# Nanobody mutations against a helix-turn-helix protein

The target was a helix-turn-helix domain-containing protein from Pseudomonadota, possibly just one domain of it.

Target sequence: MARGHAQRGNDADLLALADTVRAARTDANLTQADLALVSGVGRDTIIALENGRPGVSLGSALRVLKGLGLTLAPVPRR

Starting nanobody, numbered sequentially along the chain: QVQLVETGGGLVQPGGSLRLSCTASGFIIGLHTTTWYRQAPGKQRELVAVIQPGETFKNYTDSVRGRFTISRDNTKNMVYLQMNSLKPEDTAVYYCNVLGSDSWGQGTQVTVSS

Modelled complex:
């Protein structure tokens, strides 16, 4: 059984964010350990974020995004 | 045109110091996360140091922590890597890069040898 942070979540918005983070990281040729260094968060936090887990703090997610040159903005639902 | 040019490498004895410079043209380096990488012969390129926009966060790989210092001078559009207490295992070509760019400079050779 995978560790909790490595299991895929089931929230569509968190999974979309996870996919965005993974794509940006791989496009920059960074490992998850590298992104942890870039962002100042733990590697397990990167793994959890990239799997769409619900327990990642907003502050940690924003630090990861900032490290990748990204940000968050709320958008209306359709 | 976006360019990064690395300078400041050289030959130095163990225990010595060097300061590498990363000069940016065509963009404002302070708006980007800037990294230093190094690549020794026969090894994969490894991340060494990082500085985020706004100079609020810097980090280093464990093998250089306490010996290397990354910094930025926005008035000169430059990022630096101060390398102290150099060891033979620090021998490599050093590159700077900004995250999201696939434009790499030629790097600067650092050789630490007795």
């Amino acid at each position: 059984m995978a560790r909790g942070h490595a299991q895929r979540g089931n929230d569509a918005d968190l999974l979309a964010l996870a996919d965005t983070v993974r794509a940006a990281r791989t496009d920059a040729n960074l490992t998850q350990a590298d992104l942890a260094l870039v962002s100042g968060v733990g590697r397990d936090t990167i793994i959890a974020l990239e799997n769409g887990r619900p327990g990642v703090s907003l502050g940690s997610a924003l630090r990861v995004l900032k490290g990748l040159g990204l940000t968050l903005a709320p958008v209306p639902r359709r | 045109q976006v360019q990064l040019v690395e300078t400041g490498g050289g030959l130095v004895q163990p225990g010595g110091s060097l300061r590498l410079s990363c000069t940016a043209s065509g963009f404002i380096i302070g708006l980007h996360t800037t990294t230093w990488y190094r690549q020794a012969p026969g090894k994969q390129r490894e991340l060494v140091a990082v500085i985020q926009p706004g100079e609020t966060f810097k980090n280093y790989t464990d093998s250089v922590r306490g010996r290397f210092t990354i910094s930025r001078d926005n008035t000169k559009n430059m990022v630096y890597l101060q390398m102290n207490s150099l060891k033979p295992e620090d021998t490599a070509v050093y590159y700077c890069n900004v995250l999201g760019s696939d434009s790499w400079g030629q790097g600067t050779q650092v050789t630490v040898s007795s």

All structures and binding effects here are computed predictions that only experiments could confirm.

## L31T, T56D and D102L

The first design changed the nanobody's Leu31 in CDR1, Thr56 in CDR2 and Asp102 in CDR3, none of which touched the target steadily. It ranked better and became the working design. The new residues made no steady contacts either, leaving the gain unexplained.

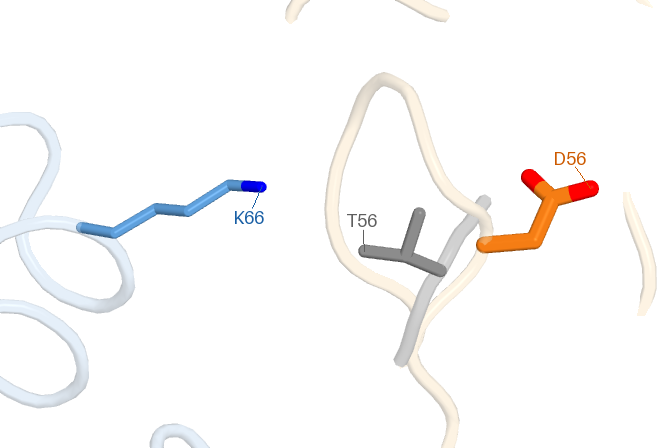
T56D near target Lys66; close-ups show old side chains in gray, new ones in orange and target residues in blue. Dashes in these pictures mark polar contacts in a single prediction; a bond that most other predictions lack is treated as absent in the text.

## T33Y and F57S

Thr33 in CDR1 only grazed target Val38 and Gly67, while Phe57 in CDR2 rested against target Ser39 and Gly40. With tyrosine and serine in their places, computed binding went down, and the working design stood. Tyr33 packed against target Val38, Lys66 and Gly67, but Ser57 had no steady partner. Losing contact at 57 may have outweighed the added packing at 33.

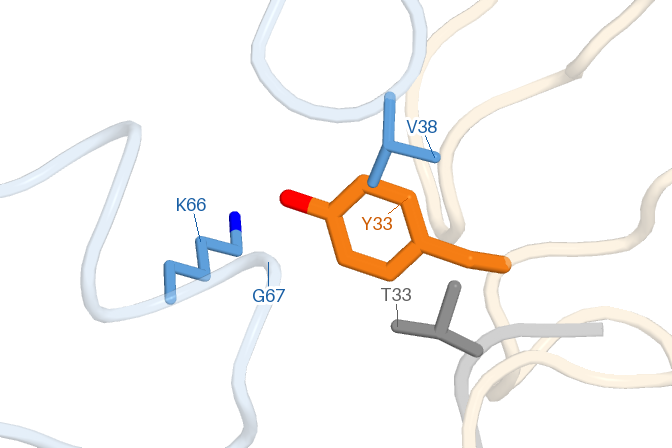
T33Y with target Val38, Lys66 and Gly67.

## V50G and F57A

These mutations shortened two CDR2 residues: Val50, which lay against target Val38, and Phe57, beside target Ser39 and Gly40. The design ranked worse and was dropped.

Neither small residue kept a steady contact, and the nanobody's Asn59 lost its hydrogen bond to the backbone of target Leu37. Its Gln52 gained a bond to the target's Arg63 backbone and its Leu99 reached target Gly67, but these apparently could not replace the missing nonpolar surface.

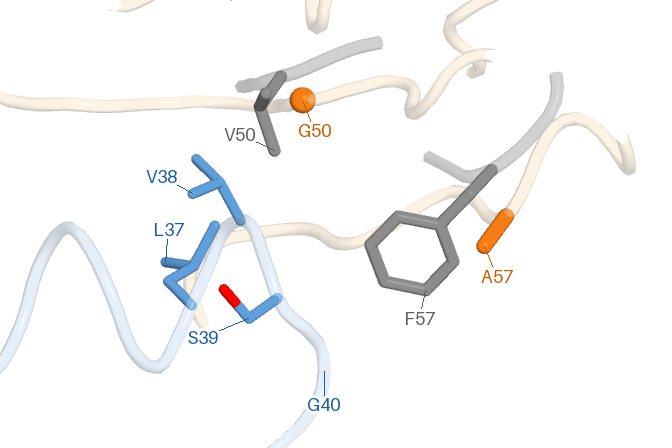
V50G and F57A with target Leu37, Val38, Ser39 and Gly40.

## N59Y and L99A

Asn59 in CDR2 both packed against target Leu37 and hydrogen-bonded to its backbone; Leu99 in CDR3 leaned on target Leu30. Substituting tyrosine and alanine lowered computed binding, so neither was kept.

The nanobody shifted, with Ala99 meeting target Leu68 and Gln52 bonding to the target's Arg63 backbone. Tyr59 still touched target Leu37 but lacked the hydrogen bond, plausibly because its hydroxyl sits much farther out than asparagine's amide. Either mutation could have caused the decline.

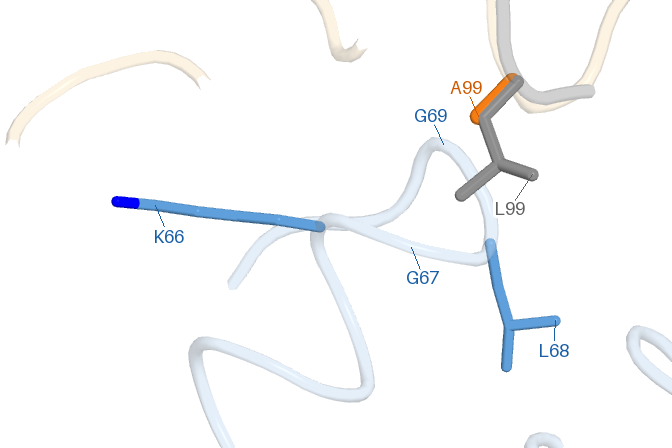
L99A with target Lys66, Gly67, Leu68 and Gly69, the old binder laid onto the new pose.

## V50P and L99K

Val50, against target Val38, became proline, and Leu99, against target Leu30, became lysine. This pair ranked worse than the working design and was set aside.

Pro50 contacted target Leu37 and Val38, while Lys99 merely brushed target Ala28. The nanobody's Gln52 and Glu55 gained a hydrogen bond and a salt bridge, respectively, with target Arg63. A charge was probably a poor fit for the nonpolar surface near 99, though proline may also have strained the nanobody's backbone.

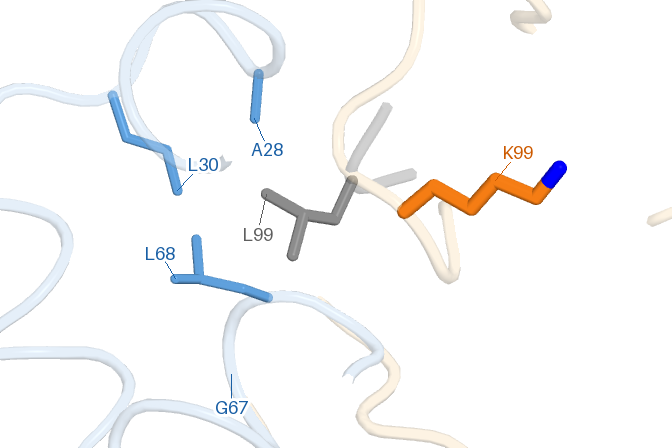
L99K with target Ala28, Leu30, Gly67 and Leu68.

## T33F and L99V

Phenylalanine replaced Thr33, with its light touch on target Val38 and Gly67, and valine replaced Leu99, which packed against target Leu30. Computed binding went up, and both mutations entered the working design.

Phe33 spread across target Val38, Lys66 and Gly67, and Val99 settled against target Val38. The nanobody's Gln52 lost its hydrogen bond to that valine's backbone. Gathering nonpolar side chains around the target's valine likely paid for the loss, although the two mutations' shares could not be separated.

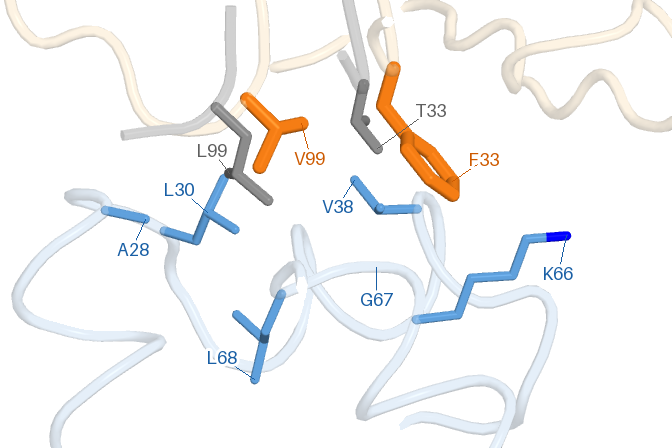
T33F and L99V with target Ala28, Leu30, Val38, Lys66, Gly67 and Leu68.

## F57E and S101N

Phe57 by now packed against target Gly40, and Ser101 in CDR3 had no steady contact. The design with glutamate and asparagine ranked better and took over as the working design.

Glu57 formed a salt bridge with target Arg63, while Asn101 stayed out of contact. The nanobody's Val50 also picked up target Leu37, and its Leu102 reached target Ala28. Unlike serine or alanine, glutamate replaced the ring's contact with a charge pair, a likely contributor to the gain.

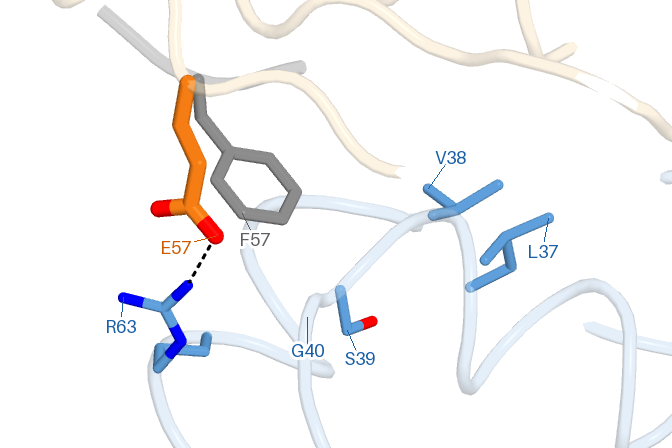
F57E with target Leu37, Val38, Ser39, Gly40 and Arg63.

## G54D and E55D

Gly54 and Glu55, CDR2 residues without steady target contacts, both became aspartate. The ranking was essentially unchanged, and the working design was retained. Asp54 made a salt bridge with target Lys66, and Asp55 found no partner. An exposed charge pair may gain little over contact with water, so an extra bridge need not help.

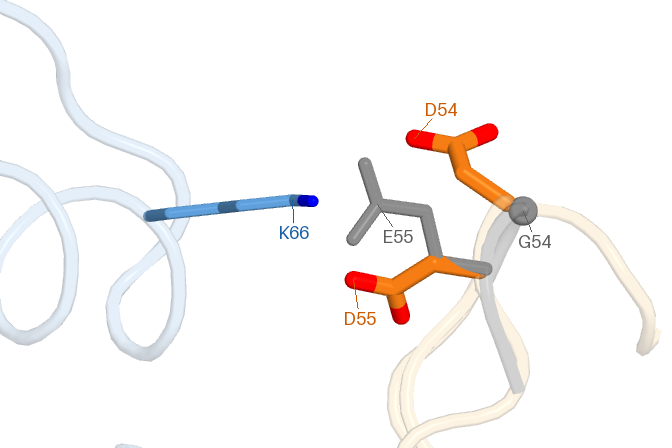
G54D and E55D with target Lys66.

## F33I, Q52G and L102S

Three contacts were altered: Phe33 on target Val38, Lys66 and Gly67; Gln52 in CDR2, skimming target Val38, Ser39, Arg63 and Lys66; and Leu102 on target Ala28. Computed binding fell sharply, and the design was discarded.

In a shifted pose, Ile33 packed against target Val38 and Gly67 and made a backbone-to-backbone hydrogen bond with the latter, but missed target Lys66. Gly52 only grazed target Val38, Ser102 lost contact, and Glu57 lost its bridge to target Arg63. The reduced packing at 33 and 102 was a plausible cause.

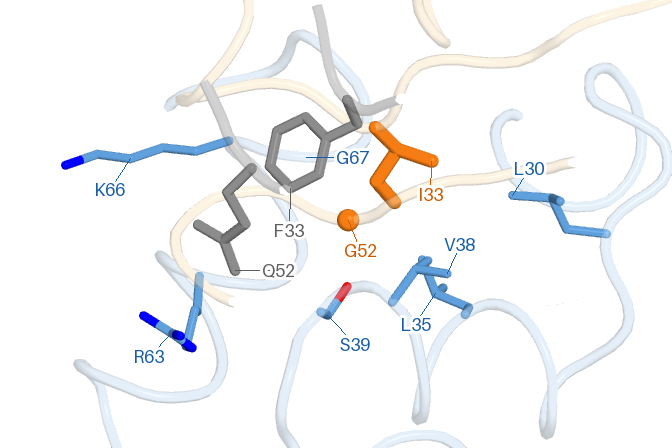
F33I and Q52G with target Leu30, Leu35, Val38, Ser39, Arg63, Lys66 and Gly67.

## I29L, Q52G and K58I

Here Gln52, lightly touching target Val38, Ser39, Arg63 and Lys66, became glycine alongside changes to Ile29 in CDR1 and Lys58 in CDR2, neither in steady contact. The result ranked better and became the working design.

None of the new residues held a target contact. However, the nanobody's Glu57 switched its salt bridge from target Arg63 to Lys66 and also packed against that lysine. Removing the glutamine may have made room, and losing Lys58 may have eased the approach to a positive patch. The result also suggested that Q52G alone had not caused the preceding drop.

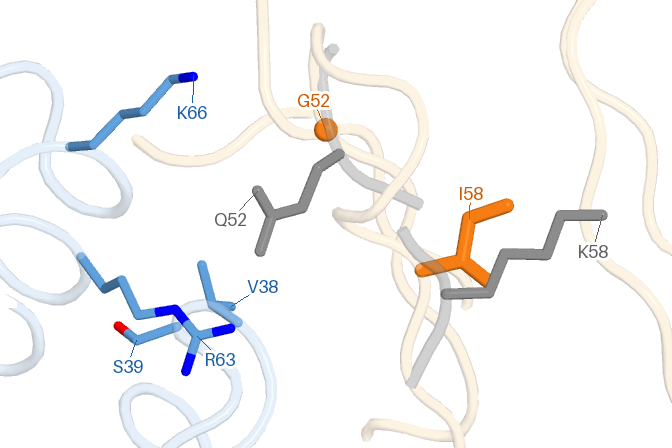
Q52G and K58I with target Val38, Ser39, Arg63 and Lys66.

## F33Q and G100L

Phe33, covering target Val38, Lys66 and Gly67, became glutamine, and Gly100 in CDR3, just touching target Ala28, became leucine. The design ranked far worse and was not kept. No reliable binding pose emerged, so its contacts could not be read. A polar amide may have been a poor substitute for the ring, or leucine may have crowded the space by the glycine.

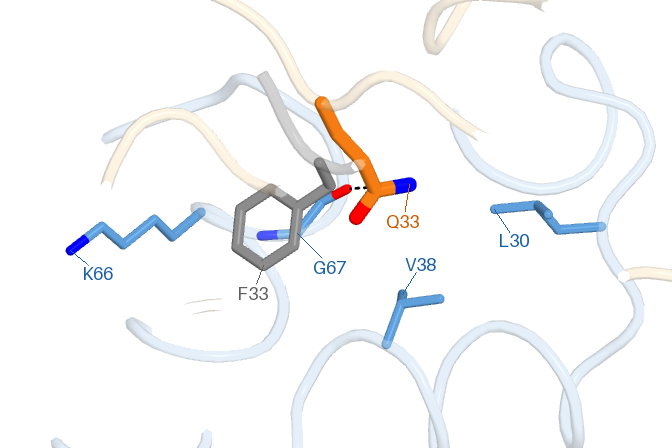
F33Q with target Leu30, Val38, Lys66 and Gly67.

## V99K and G100Y

Both mutations fell in CDR3, where Val99 packed against target Val38 and Gly100 lay at the edge of target Ala28. Computed binding went down steeply, leaving the working design in place. The model could not place this nanobody with confidence. Lysine at 99 had now appeared in two poorer designs, consistent with a preference for a nonpolar residue, but tyrosine's bulk at 100 was another suspect.

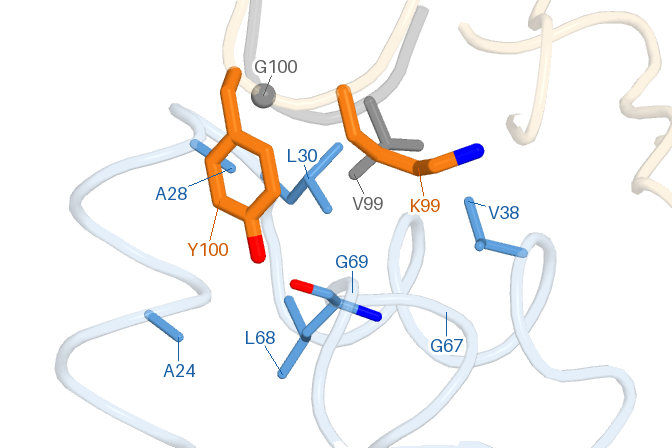
V99K and G100Y laid onto the earlier design's pose, with target Ala24, Ala28, Leu30, Val38, Gly67, Leu68 and Gly69.

## F33L and E57Q

Leucine replaced Phe33 over target Val38, Lys66 and Gly67, and glutamine replaced Glu57, the salt-bridge partner of target Lys66. Conservative as these changes looked, the design ranked far worse and was rejected. Its pose was uncertain. Leucine kept the nonpolar character without the flat ring, and glutamine kept the shape without the charge, so both contacts with the target's lysine may have suffered.

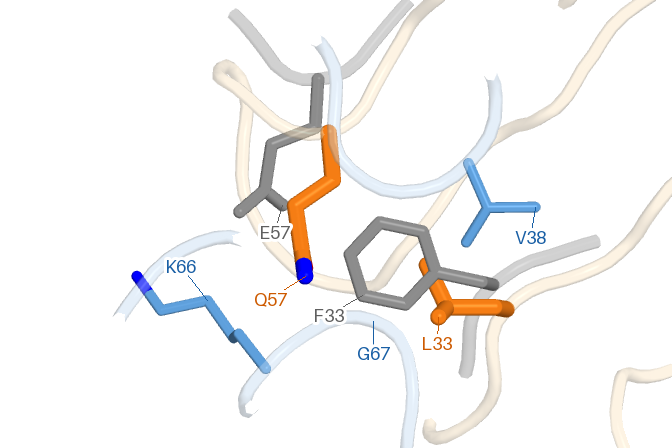
F33L and E57Q with target Val38, Lys66 and Gly67.

## F33V, E57K and G100A

This design shrank Phe33 on target Val38, Lys66 and Gly67, reversed the charge of Glu57 beside target Lys66, and added a methyl group to Gly100 near target Ala28. A large drop in computed binding ruled it out. With no dependable pose, the cause remained open, though Lys57 would be expected to repel target Arg63 and Lys66.

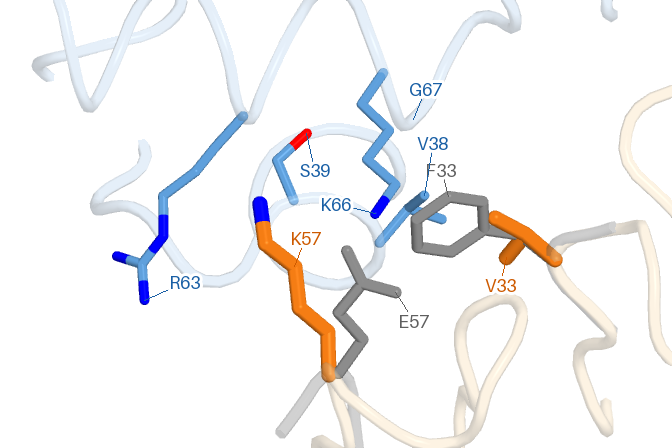
F33V and E57K laid onto the earlier design's pose, with target Val38, Ser39, Arg63, Lys66 and Gly67.

## F33T and E57N

Phe33, on target Val38, Lys66 and Gly67, reverted to threonine, while Glu57, paired with target Lys66, became asparagine. The design ranked far below the working design, which stayed.

Thr33 only grazed target Val38 and Gly67. Asn57 hydrogen-bonded to the target's Val38 backbone, and the nanobody's Val50 lost touch with target Leu37. Neither new residue engaged target Lys66, and a neutral hydrogen bond seemed a poor exchange for the ring packing and salt bridge together.

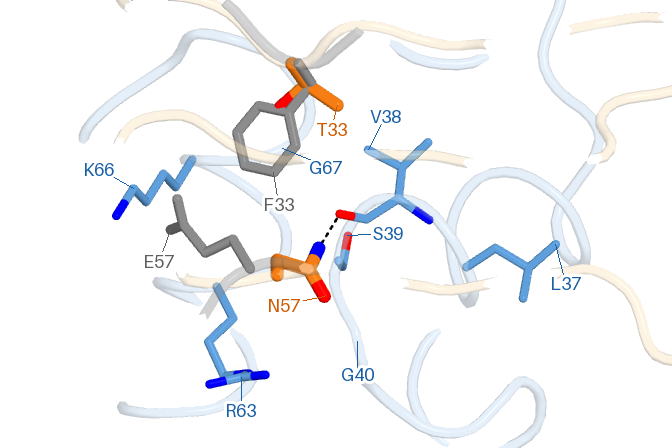
F33T and E57N with target Leu37, Val38, Ser39, Gly40, Arg63, Lys66 and Gly67.

## N59S and L102I

Asn59, packed against target Leu37 and bonded to its backbone, became serine; Leu102, against target Ala28, became isoleucine. Computed binding went down, and neither mutation was carried forward.

Ser59 preserved both interactions with target Leu37. Ile102, however, only brushed target Asp27 and Asn29, and Glu57 no longer packed against target Lys66. Isoleucine branches closer to the backbone than leucine and may have fitted less well, though serine's effect was not isolated.

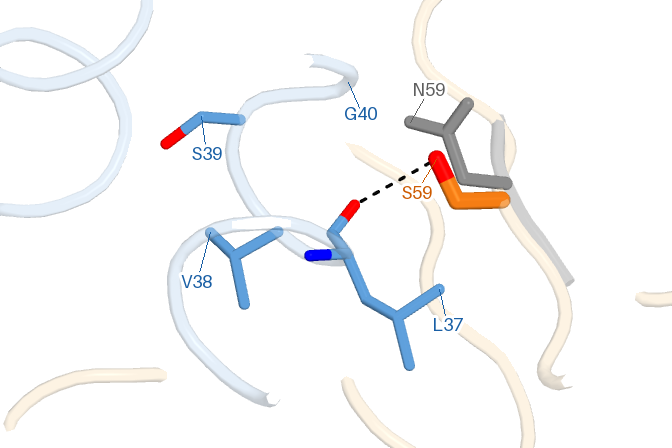
N59S with target Leu37, Val38, Ser39 and Gly40.

## F33E and V50F

Glutamate replaced Phe33 at target Val38, Lys66 and Gly67, and phenylalanine replaced Val50 at target Leu37 and Val38. The pair ranked far worse and was abandoned. No convincing pose was predicted. Despite the nearby target lysine, Glu33 would bring a charge onto largely nonpolar surface, and Phe50 may have been too large for the valine's space.

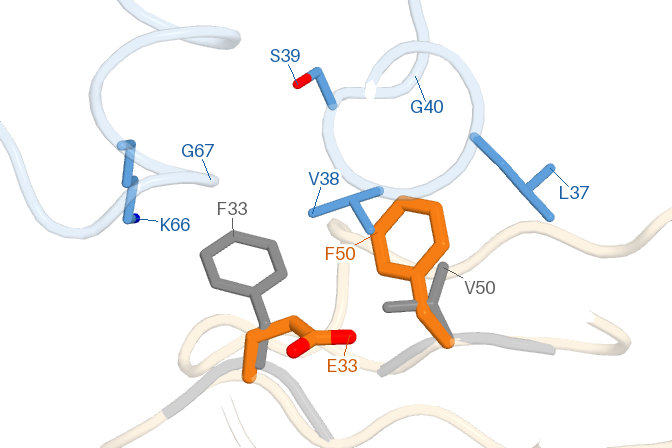
F33E and V50F laid onto the earlier design's pose, with target Leu37, Val38, Ser39, Gly40, Lys66 and Gly67.

## F33A, G100A and L102F

Alanine replaced both Phe33, on target Val38, Lys66 and Gly67, and Gly100, near target Ala28; phenylalanine replaced Leu102, which packed against Ala28. Computed binding fell a long way, so the working design remained. The pose was again unreliable. Removing the ring at 33 probably left a gap, and the larger CDR3 residues may have added crowding.

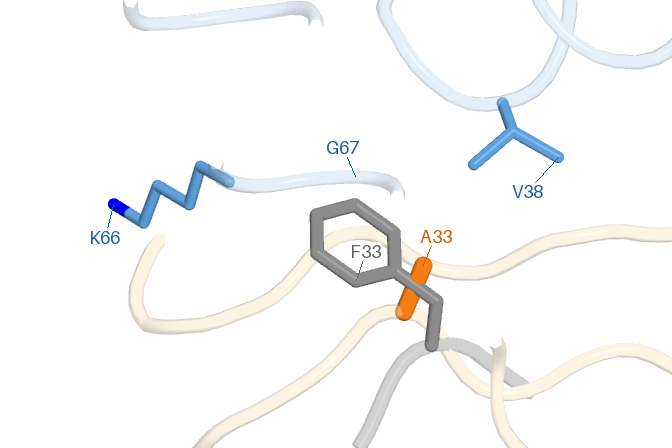
F33A with target Val38, Lys66 and Gly67.

## The final design

The best design was the one completed by I29L, Q52G and K58I, and it also carried L31T, T33F, T56D, F57E, L99V, S101N and D102L. It ranked far better than the starting nanobody and had a confidently predicted interface.

Final sequence: QVQLVETGGGLVQPGGSLRLSCTASGFILGTHFTTWYRQAPGKQRELVAVIGPGEDEINYTDSVRGRFTISRDNTKNMVYLQMNSLKPEDTAVYYCNVVGNLSWGQGTQVTVSS

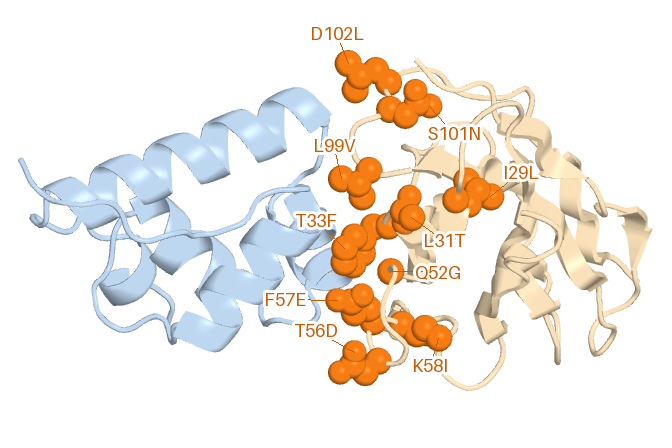
The final complex, with the target in pale blue, the binder in pale orange and side chains that differ from the start as orange spheres.

## What the predictions favored

The predictions favored nonpolar packing around the target's helical residues Leu37 and Val38. The nanobody's Val50 touched both, Val99 met Val38, and framework Leu47 covered target Asp34 and Leu37. Binder position 33 appeared to want an aromatic ring spanning target Val38, Lys66 and Gly67. Every design that gave up Phe33 ranked far worse, although each also carried other mutations.

Around that core, the preferred side chains were glutamate at binder position 57 to pair with target Lys66 or Arg63, asparagine at 59 to bond with the target's Leu37 backbone, and leucine at 102 against target Ala28. Glycine was tolerated at 52 and seemed safest at 100.

The changes to avoid, inferred from combined mutations, were smaller or polar residues at 33, a neutral or positive replacement for Glu57, lysine at 99, any side chain at 100, and glycine, proline or phenylalanine at 50. New hydrogen bonds and salt bridges did not reliably raise computed binding, particularly when they came with a loss of packing.